Substitutions in a minibinder against a Lacinutrix DUF4352 protein

Target, a DUF4352 domain-containing protein from Lacinutrix (possibly a single domain of it): MKKLAILLFFITASVMAQKKEKIDRDQLYSYSENLEFTIYKIGRTRMTNRGNVNYVAEKGKRFISMMFQFKNNSSEKQIIDFANIQLVDKDQNLIKIDMVVKALKLTSKLNRYEQSLKGNKKRIFAVEFEIPIDKKEKISALKVKGKIIELVYK

Starting design, a 69-residue minibinder: MTNLEKVKKDYQEVLIAQDKKDVQDDELSKLIFEAVDFVDAHMPSKWTDEHYDEFRRKLKKMKDYIESQ

In silico complex, binder last:
Amino acid sequence: MKKLAILLFFITASVMAQKKEKIDRDQLYSYSENLEFTIYKIGRTRMTNRGNVNYVAEKGKRFISMMFQFKNNSSEKQIIDFANIQLVDKDQNLIKIDMVVKALKLTSKLNRYEQSLKGNKKRIFAVEFEIPIDKKEKISALKVKGKIIELVYK
Amino acid sequence: MTNLEKVKKDYQEVLIAQDKKDVQDDELSKLIFEAVDFVDAHMPSKWTDEHYDEFRRKLKKMKDYIESQ
């Protein structure tokens, strides 16, 4: 099964169990002076595949994924380092990203945390956070380059 | 050829086109998001022939757009 070949479209194919609140897809967040992003989707799944290893979350827990659109507002190439983005859980623990998928790119390596974005361009990235959290927990915040940002829902 | 194999073929063609053109604009993002929304609305394990055909049309639209740039 070559699920990795179309991984982008299935990374958020987990159950959309959040029936009430939706992430505000139009809310802009800052990564740096020249890089902004929106969050298109937040996904939850019990099982994830990272390369040739399957990971199954504990009962009642889910791995979290997010789909970002980044925008480079400068004329020069910028670098997104996904090691600088962590999920903040309800207990203030930081959960790092374990997998980054660049939209419409042939997949070659799982842990390419540094991604470039050309001047004045936008690009879609999907990520999965390493450690699962309670399936009912609302995703309230990210830590981005050391700053806590609150996620805006509709 | 199975429906899944046809989808994989069409997706490969999108990847090849994008490797050449490297389009990074709002219109391509919208096309990608439409495909993402389709997958969220229709569980892939339960896709009918019509769902496969529709998803393939979305992939072909991406390919055509990329190639036209």

The site on the target combined a hydrophobic stretch near the N-terminus, including F9 and F10, a strand surface bearing Y40, M67, Q69 and I124, and a loop from A103 to L106. Basic target residues, among them R25, K41, K105, K118 and K121 to R123, were spread across the site. The binder faced it mainly with helices 1 and 2 and the loop between them.

All structures and binding effects described here were inferred by computation, and none was observed in an experiment. Each round was built on the running best and compared with it. Target residues are marked as such, and all others belong to the binder.

Round 1 made the substitution D25E in the loop between helices 1 and 2, where the aspartate had only grazed target K122. The variant was expected to be a weaker binder and was dropped. The longer glutamate formed a salt bridge with target K121, but the pose shifted, Y11 came away from target A5 and F9, and K8 left target K2. The new ion pair may have been too little to pay for that lost packing.

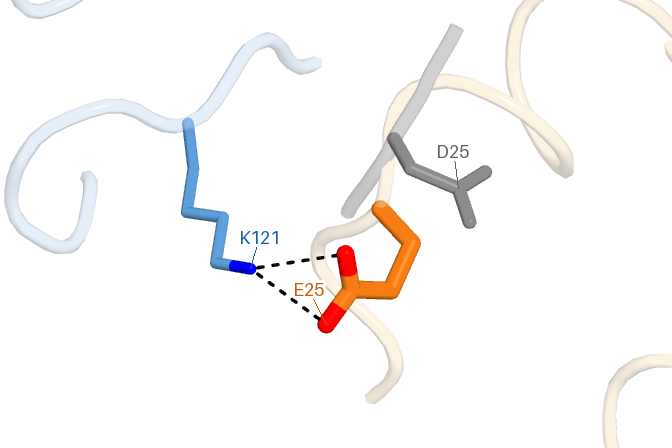
D25E beside target K121, with the old side chain in gray, the new one in orange and target residues in blue, as in all the close-ups. Dashes in these pictures mark polar contacts in a single prediction; the description keeps to bonds found in a majority of the models.

Round 2 tried Q18F in helix 1, replacing a glutamine that rested against target L104. A much weaker binder was expected, and the starting design stayed in place. The phenylalanine lay against target A103 and K105 instead, the binder moved, and Y11 traded target A5 and I6 for L7. The ring was probably too bulky to sit beside this target loop in the original pose.

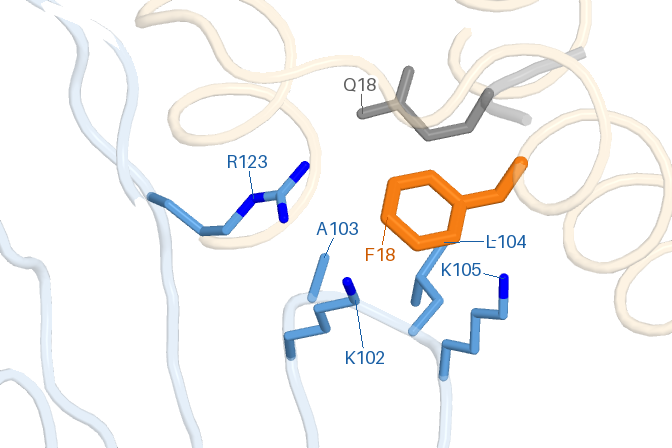
Q18F with the target loop from K102 to K105 and target R123.

In round 3, K8R exchanged one basic residue for another in helix 1, where the lysine had leaned on target K2. Expected binding was essentially unchanged, and the substitution was not kept. The arginine found no lasting partner, which suggested that the original contact had contributed little.

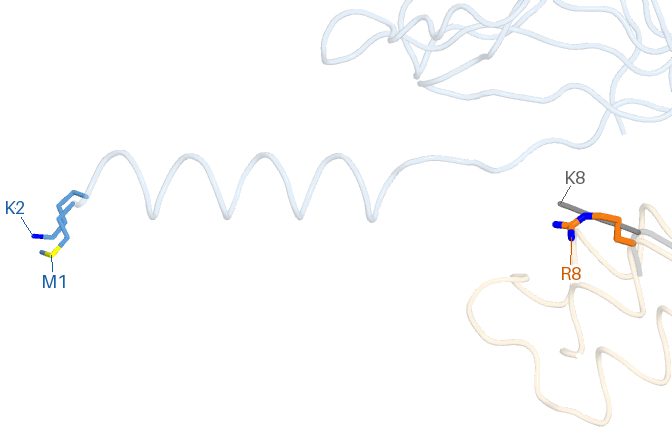
K8R near target M1 and K2.

Round 4 introduced Q18N, shortening the glutamine that lay against target L104 by one methylene. This design was expected to be a stronger binder and became the running best. The asparagine hydrogen-bonded to the backbone of target L104, and D22 gained a salt bridge with target K105, while K8 let go of target K2. The shorter amide seemed to have the right reach for the loop's backbone, which may also have brought the neighboring charges together.

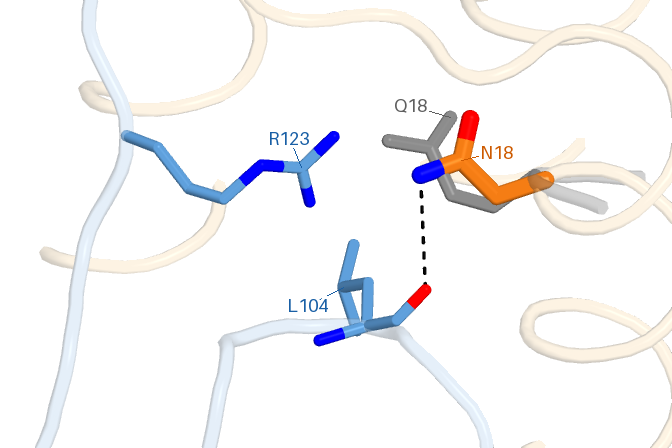
Q18N with target L104 and R123.

Round 5 tested D37Y in helix 2. The aspartate had formed a salt bridge with target R25 and had both hydrogen-bonded to and packed against target Y40. The result was expected to be a far weaker binder and was discarded. No reliable placement on the target emerged, so there were no new contacts to read. Losing a compact carboxylate that served both the arginine and the tyrosine hydroxyl was a plausible cause.

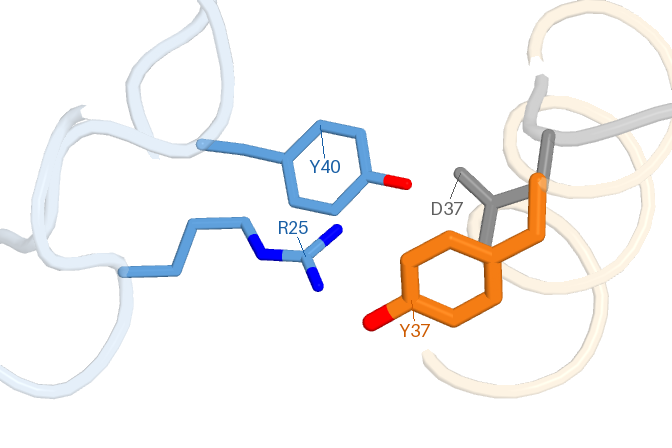
D37Y with target R25 and Y40.

In round 6, Y11A removed a helix 1 ring that had packed against target A5, I6, F9 and L104, with a hydrogen bond to the backbone of A5. The alanine variant was expected to bind more weakly and was set aside. Its methyl group only brushed target L7. A35 and V36 also lost target F9, and V39 lost target F10, so the tyrosine had probably helped hold the target's hydrophobic stretch against helix 2.

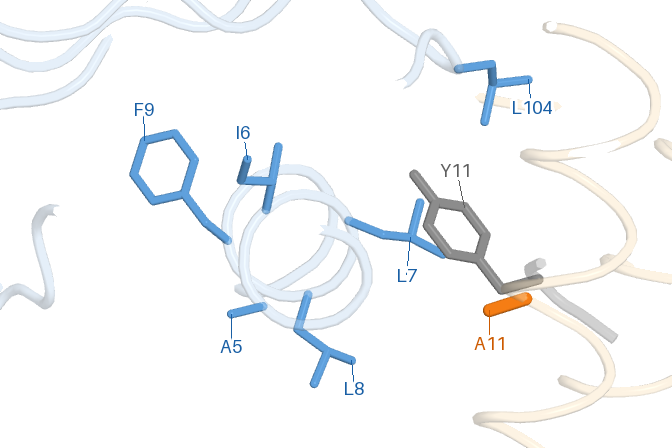
Y11A with target residues A5 to F9 and L104.

Round 7 made L28Y in helix 2, at a leucine that sat against the hydrophobic target L104. The expectation was a weaker binder, so leucine stayed. The tyrosine hydrogen-bonded to the backbone of target L104, and N18 added a backbone hydrogen bond to target K105, but V39 and P44 lost their hold on target F10. The polar gains apparently did not make up for the hydrophobic packing given up.

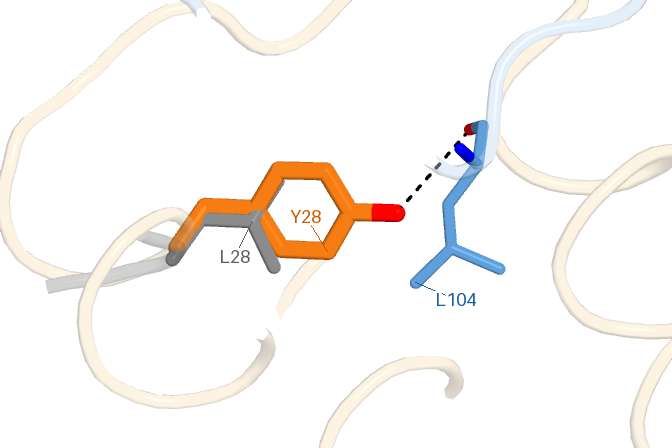
L28Y beside target L104.

Round 8 tried N18W, replacing the asparagine that hydrogen-bonded to the backbone of target L104. Much weaker binding was expected, and the running best was unchanged. The complex could not be modelled with confidence. Taken with the phenylalanine of round 2, this suggested that position 18 had little room for an aromatic ring and was better served by a small polar group.

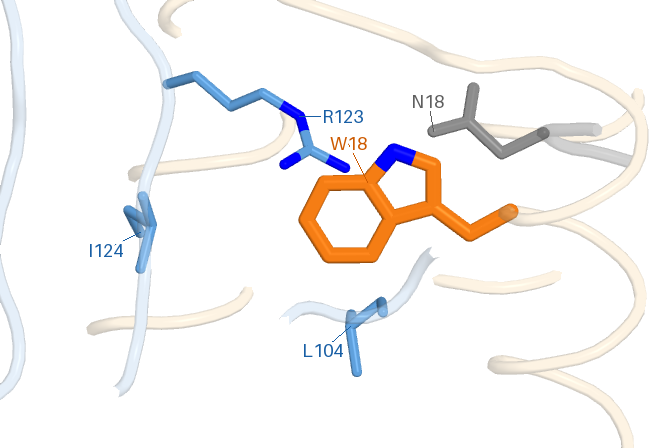
N18W with target L104, R123 and I124.

In round 9, L15H changed a helix 1 leucine that had touched target A5, L104, K105 and L106. The histidine design was expected to be a weaker binder and went no further. It kept the contacts with the target loop but not with A5, while D19 picked up a hydrogen bond to the backbone of target L106. A polar ring was probably a poorer match than leucine for the two target leucines.

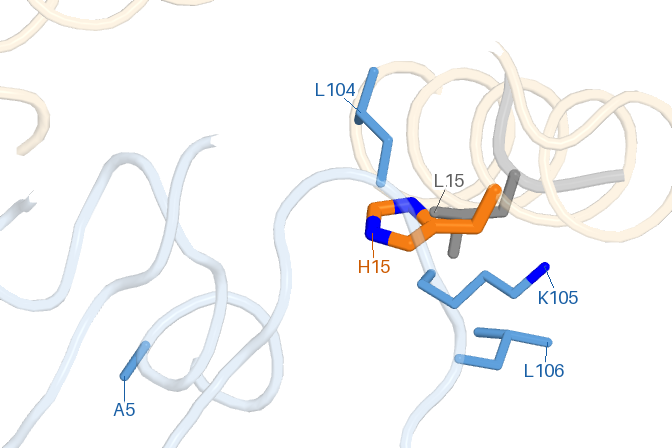
L15H with target A5, L104, K105 and L106.

Round 10 combined D19E in helix 1 with S29D in helix 2. D19 had only skimmed target K105, and S29 had hydrogen-bonded to target Q69. Together the substitutions were expected to give a stronger binder, and both entered the running best. E19 reached target K105 for a salt bridge and hydrogen-bonded to the backbone of target L106. D29 kept the bond to target Q69 and also packed against target I124. N18 gained a backbone hydrogen bond to target K105, and Y11 moved from target A5 and F9 to L7 and F10. Longer reach and added negative charge plausibly suited this basic site, but neither substitution could be credited alone.

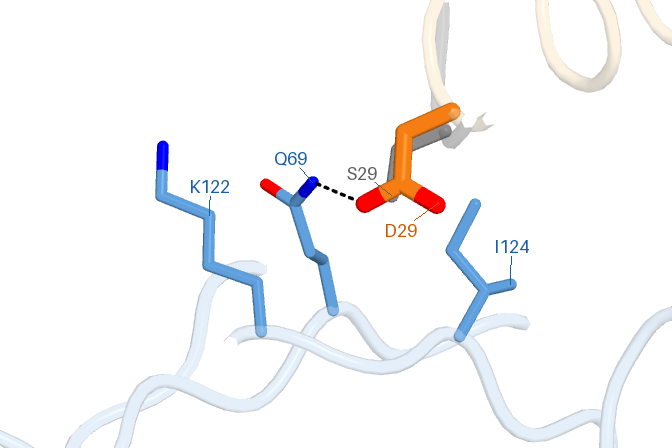
S29D with target Q69, K122 and I124.

Round 11 paired L15F with V36K. In the running best, L15 lay against target I6, L104 and K105, and V36, in helix 2, against target F10, Y40 and M67. The pair was expected to be a much weaker binder and was rejected. No dependable pose was found. Burying a lysine among nonpolar groups would be costly, and the phenylalanine may have crowded the target loop, but their effects could not be separated.

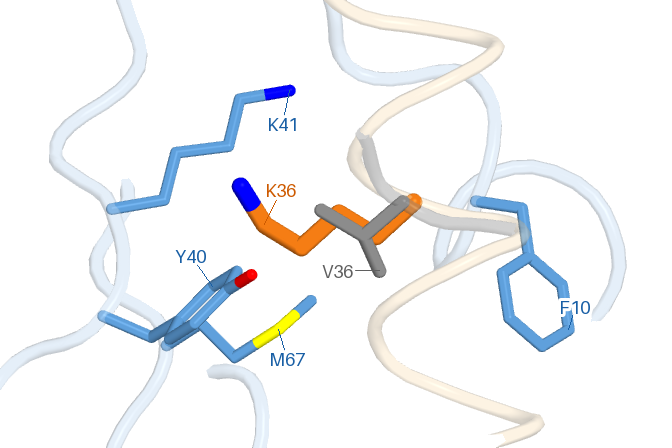
V36K, overlaid on the earlier design's pose, with target F10, Y40, K41 and M67.

In round 12, L31M altered a helix 2 residue that had no persistent contact with the target. A stronger binder was expected, and this became the running best. The methionine made no persistent contact either. Elsewhere, Y11, A35 and V36 gained packing against target F9, while Y11, I32 and A35 gave up target F10. Direct contacts did not explain the result, though a change in the binder's own packing might have favored this seating of the target's rings.

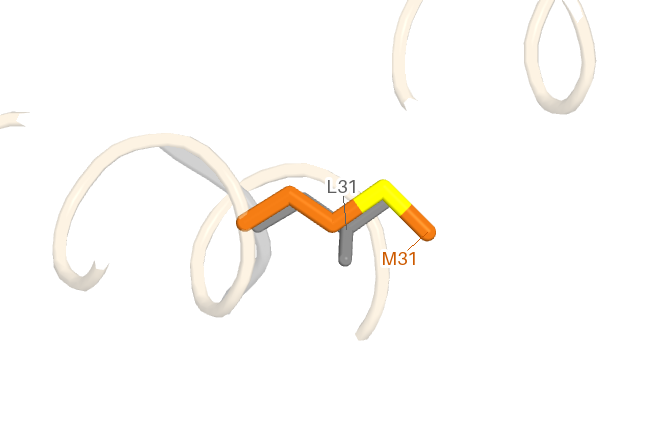
L31M, with no target residue near enough to be drawn.

Round 13 made Y11W and E19D together in helix 1. The tyrosine had packed against target A5, I6 and F9, while the glutamate, in this design, only lightly touched target K105 and L106. The variant was expected to bind far more weakly and was not kept. W11 contacted target I6, F9 and L104, and D19 rested on target L106. However, V14 lost target L104, L15 lost target K105, and the N18 hydrogen bond to the backbone of target L104 disappeared. The larger indole may have displaced the target loop, although the shorter acid could have contributed.

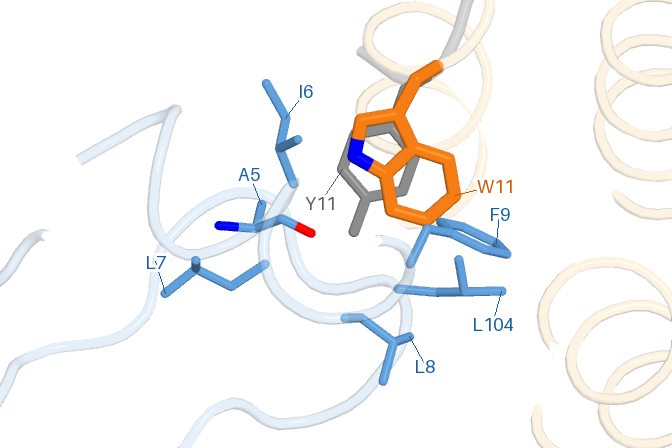
Y11W with target residues A5 to F9 and L104.

Round 14 applied E19D and D29S, restoring the starting residues at both positions while keeping M31. E19 had been in glancing contact with target K105 and L106, and D29 had hydrogen-bonded to target Q69 and packed against target I124. The reverted design was expected to be a weaker binder, so E19 and D29 stayed. D19 formed a salt bridge with target K105, and S29 kept the bond to target Q69 but lost I124. This agreed with round 10 on the value of the pair, and suggested that a salt bridge from position 19 was not enough to account for it.

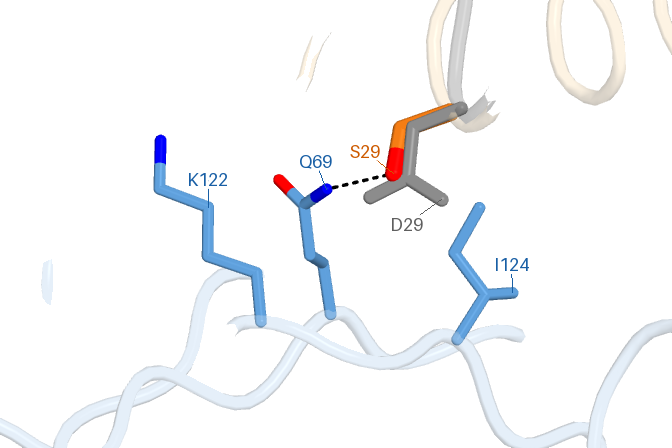
D29S with target Q69, K122 and I124.

Round 15 tested F33L in helix 2, where the phenylalanine lay across target Y40, Q69 and I124. The leucine version was expected to be a much weaker binder and was dropped. It still touched target Y40 and I124 but not Q69, and the binder shifted. N18 moved its hydrogen bond from the backbone of target L104 to that of A103, and V14 and L15 lost contacts with the same loop. New polar links from Q24 to target K102 and from D26 to target R123 evidently did not compensate. The flat ring had probably helped set the position of the whole binder.

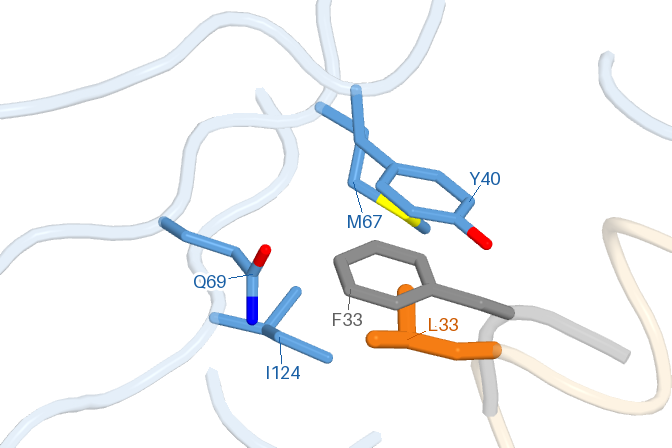
F33L with target Y40, M67, Q69 and I124.

In round 16, F33W enlarged the same ring, which had covered target Y40, Q69 and I124. Binding was expected to be weaker, though by less than with leucine, and phenylalanine was retained. The tryptophan packed against target Y40, M67 and I124 and likewise lost Q69. Target F10 exchanged P44 and W47 for Y11, A35 and V36, and A35 left target F9. The surface seemed to favor an aromatic ring, with phenylalanine the better size.

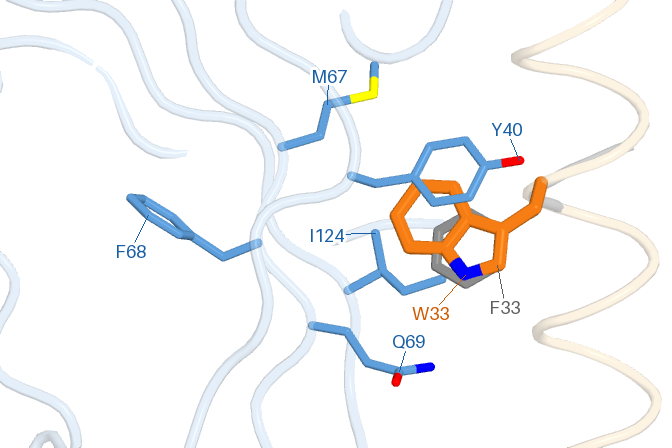
F33W with target Y40, M67, F68, Q69 and I124.

Round 17 combined Q12L in helix 1 with D37V in helix 2. The glutamine had touched target A5, and the aspartate had paired with target R25 and hydrogen-bonded to and packed against target Y40. A far weaker binder was expected, and neither substitution was carried forward. The design yielded no trustworthy pose. Loss of the carboxylate was the likelier cause, given round 5, but a contribution from Q12L could not be excluded.

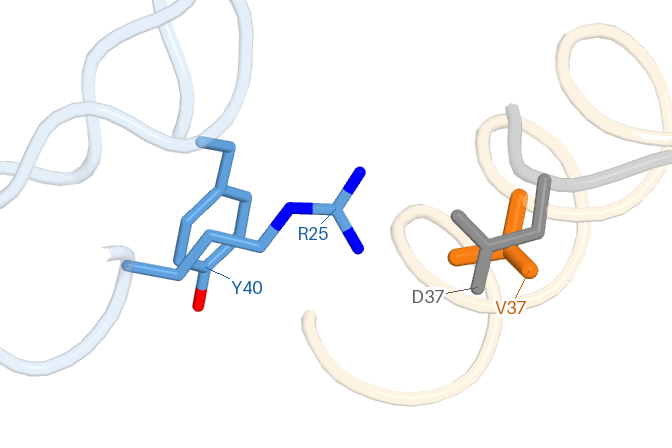
D37V with target R25 and Y40.

Round 18 made I32W in helix 2, where the isoleucine sat among target F9, L104 and I124. This variant was expected to be a much weaker binder and was discarded. The tryptophan reached target L8, M67, A103, L104 and I124 but no longer F9. V36 also lost target F9, Y11 lost target I6, and V14 lost target L104. Despite its wider reach, the indole probably overfilled the space and pushed apart the surrounding packing.

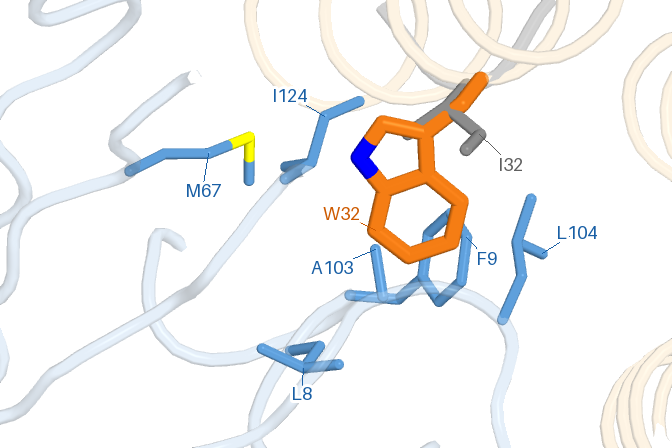
I32W with target L8, F9, M67, A103, L104 and I124.

The best design overall was the one from round 12, carrying Q18N, D19E, S29D and L31M. It was expected to be a much stronger binder than the starting design, and its interface was modelled with confidence.

Final design: MTNLEKVKKDYQEVLIANEKKDVQDDELDKMIFEAVDFVDAHMPSKWTDEHYDEFRRKLKKMKDYIESQ

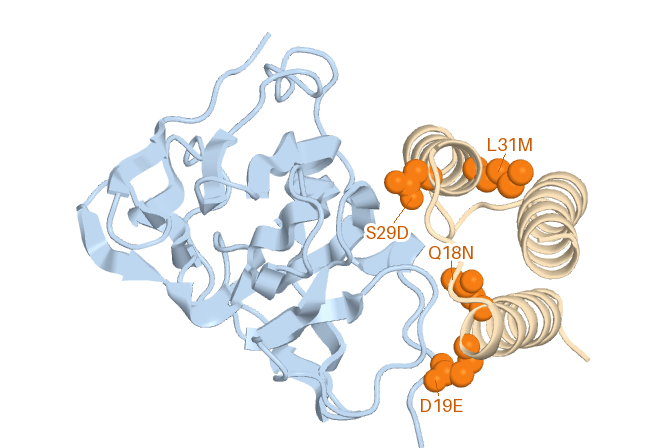
The whole final complex, with the target in pale blue, the binder in pale orange and the side chains that differ from the start as orange spheres.

The predictions favored a closely fitted hydrophobic center. That meant tyrosine at position 11 against target A5, I6 and F9, leucines at 15 and 28 against target L104, isoleucine at 32 among target F9, L104 and I124, and phenylalanine at 33 on the strand surface. V36 lay within this center, though it was only changed as part of a pair. Methionine was preferred to leucine at 31 without any steady target contact.

Around that center, the predictions favored a short amide at 18 for the backbone of target L104, aspartate at 37 for target R25 and Y40, and E19 and D29 taken together. D22, D26 and D40 also formed modelled salt bridges with the target's basic residues but were never varied. The changes predicted to weaken binding included aromatic rings at 18, tryptophan at 32, a smaller or larger side chain at 33, alanine at 11, more polar rings at 15 or 28, and loss of the acid at 37. A new hydrogen bond or salt bridge was generally not favored when it came at the expense of packing on target F9, F10 or L104.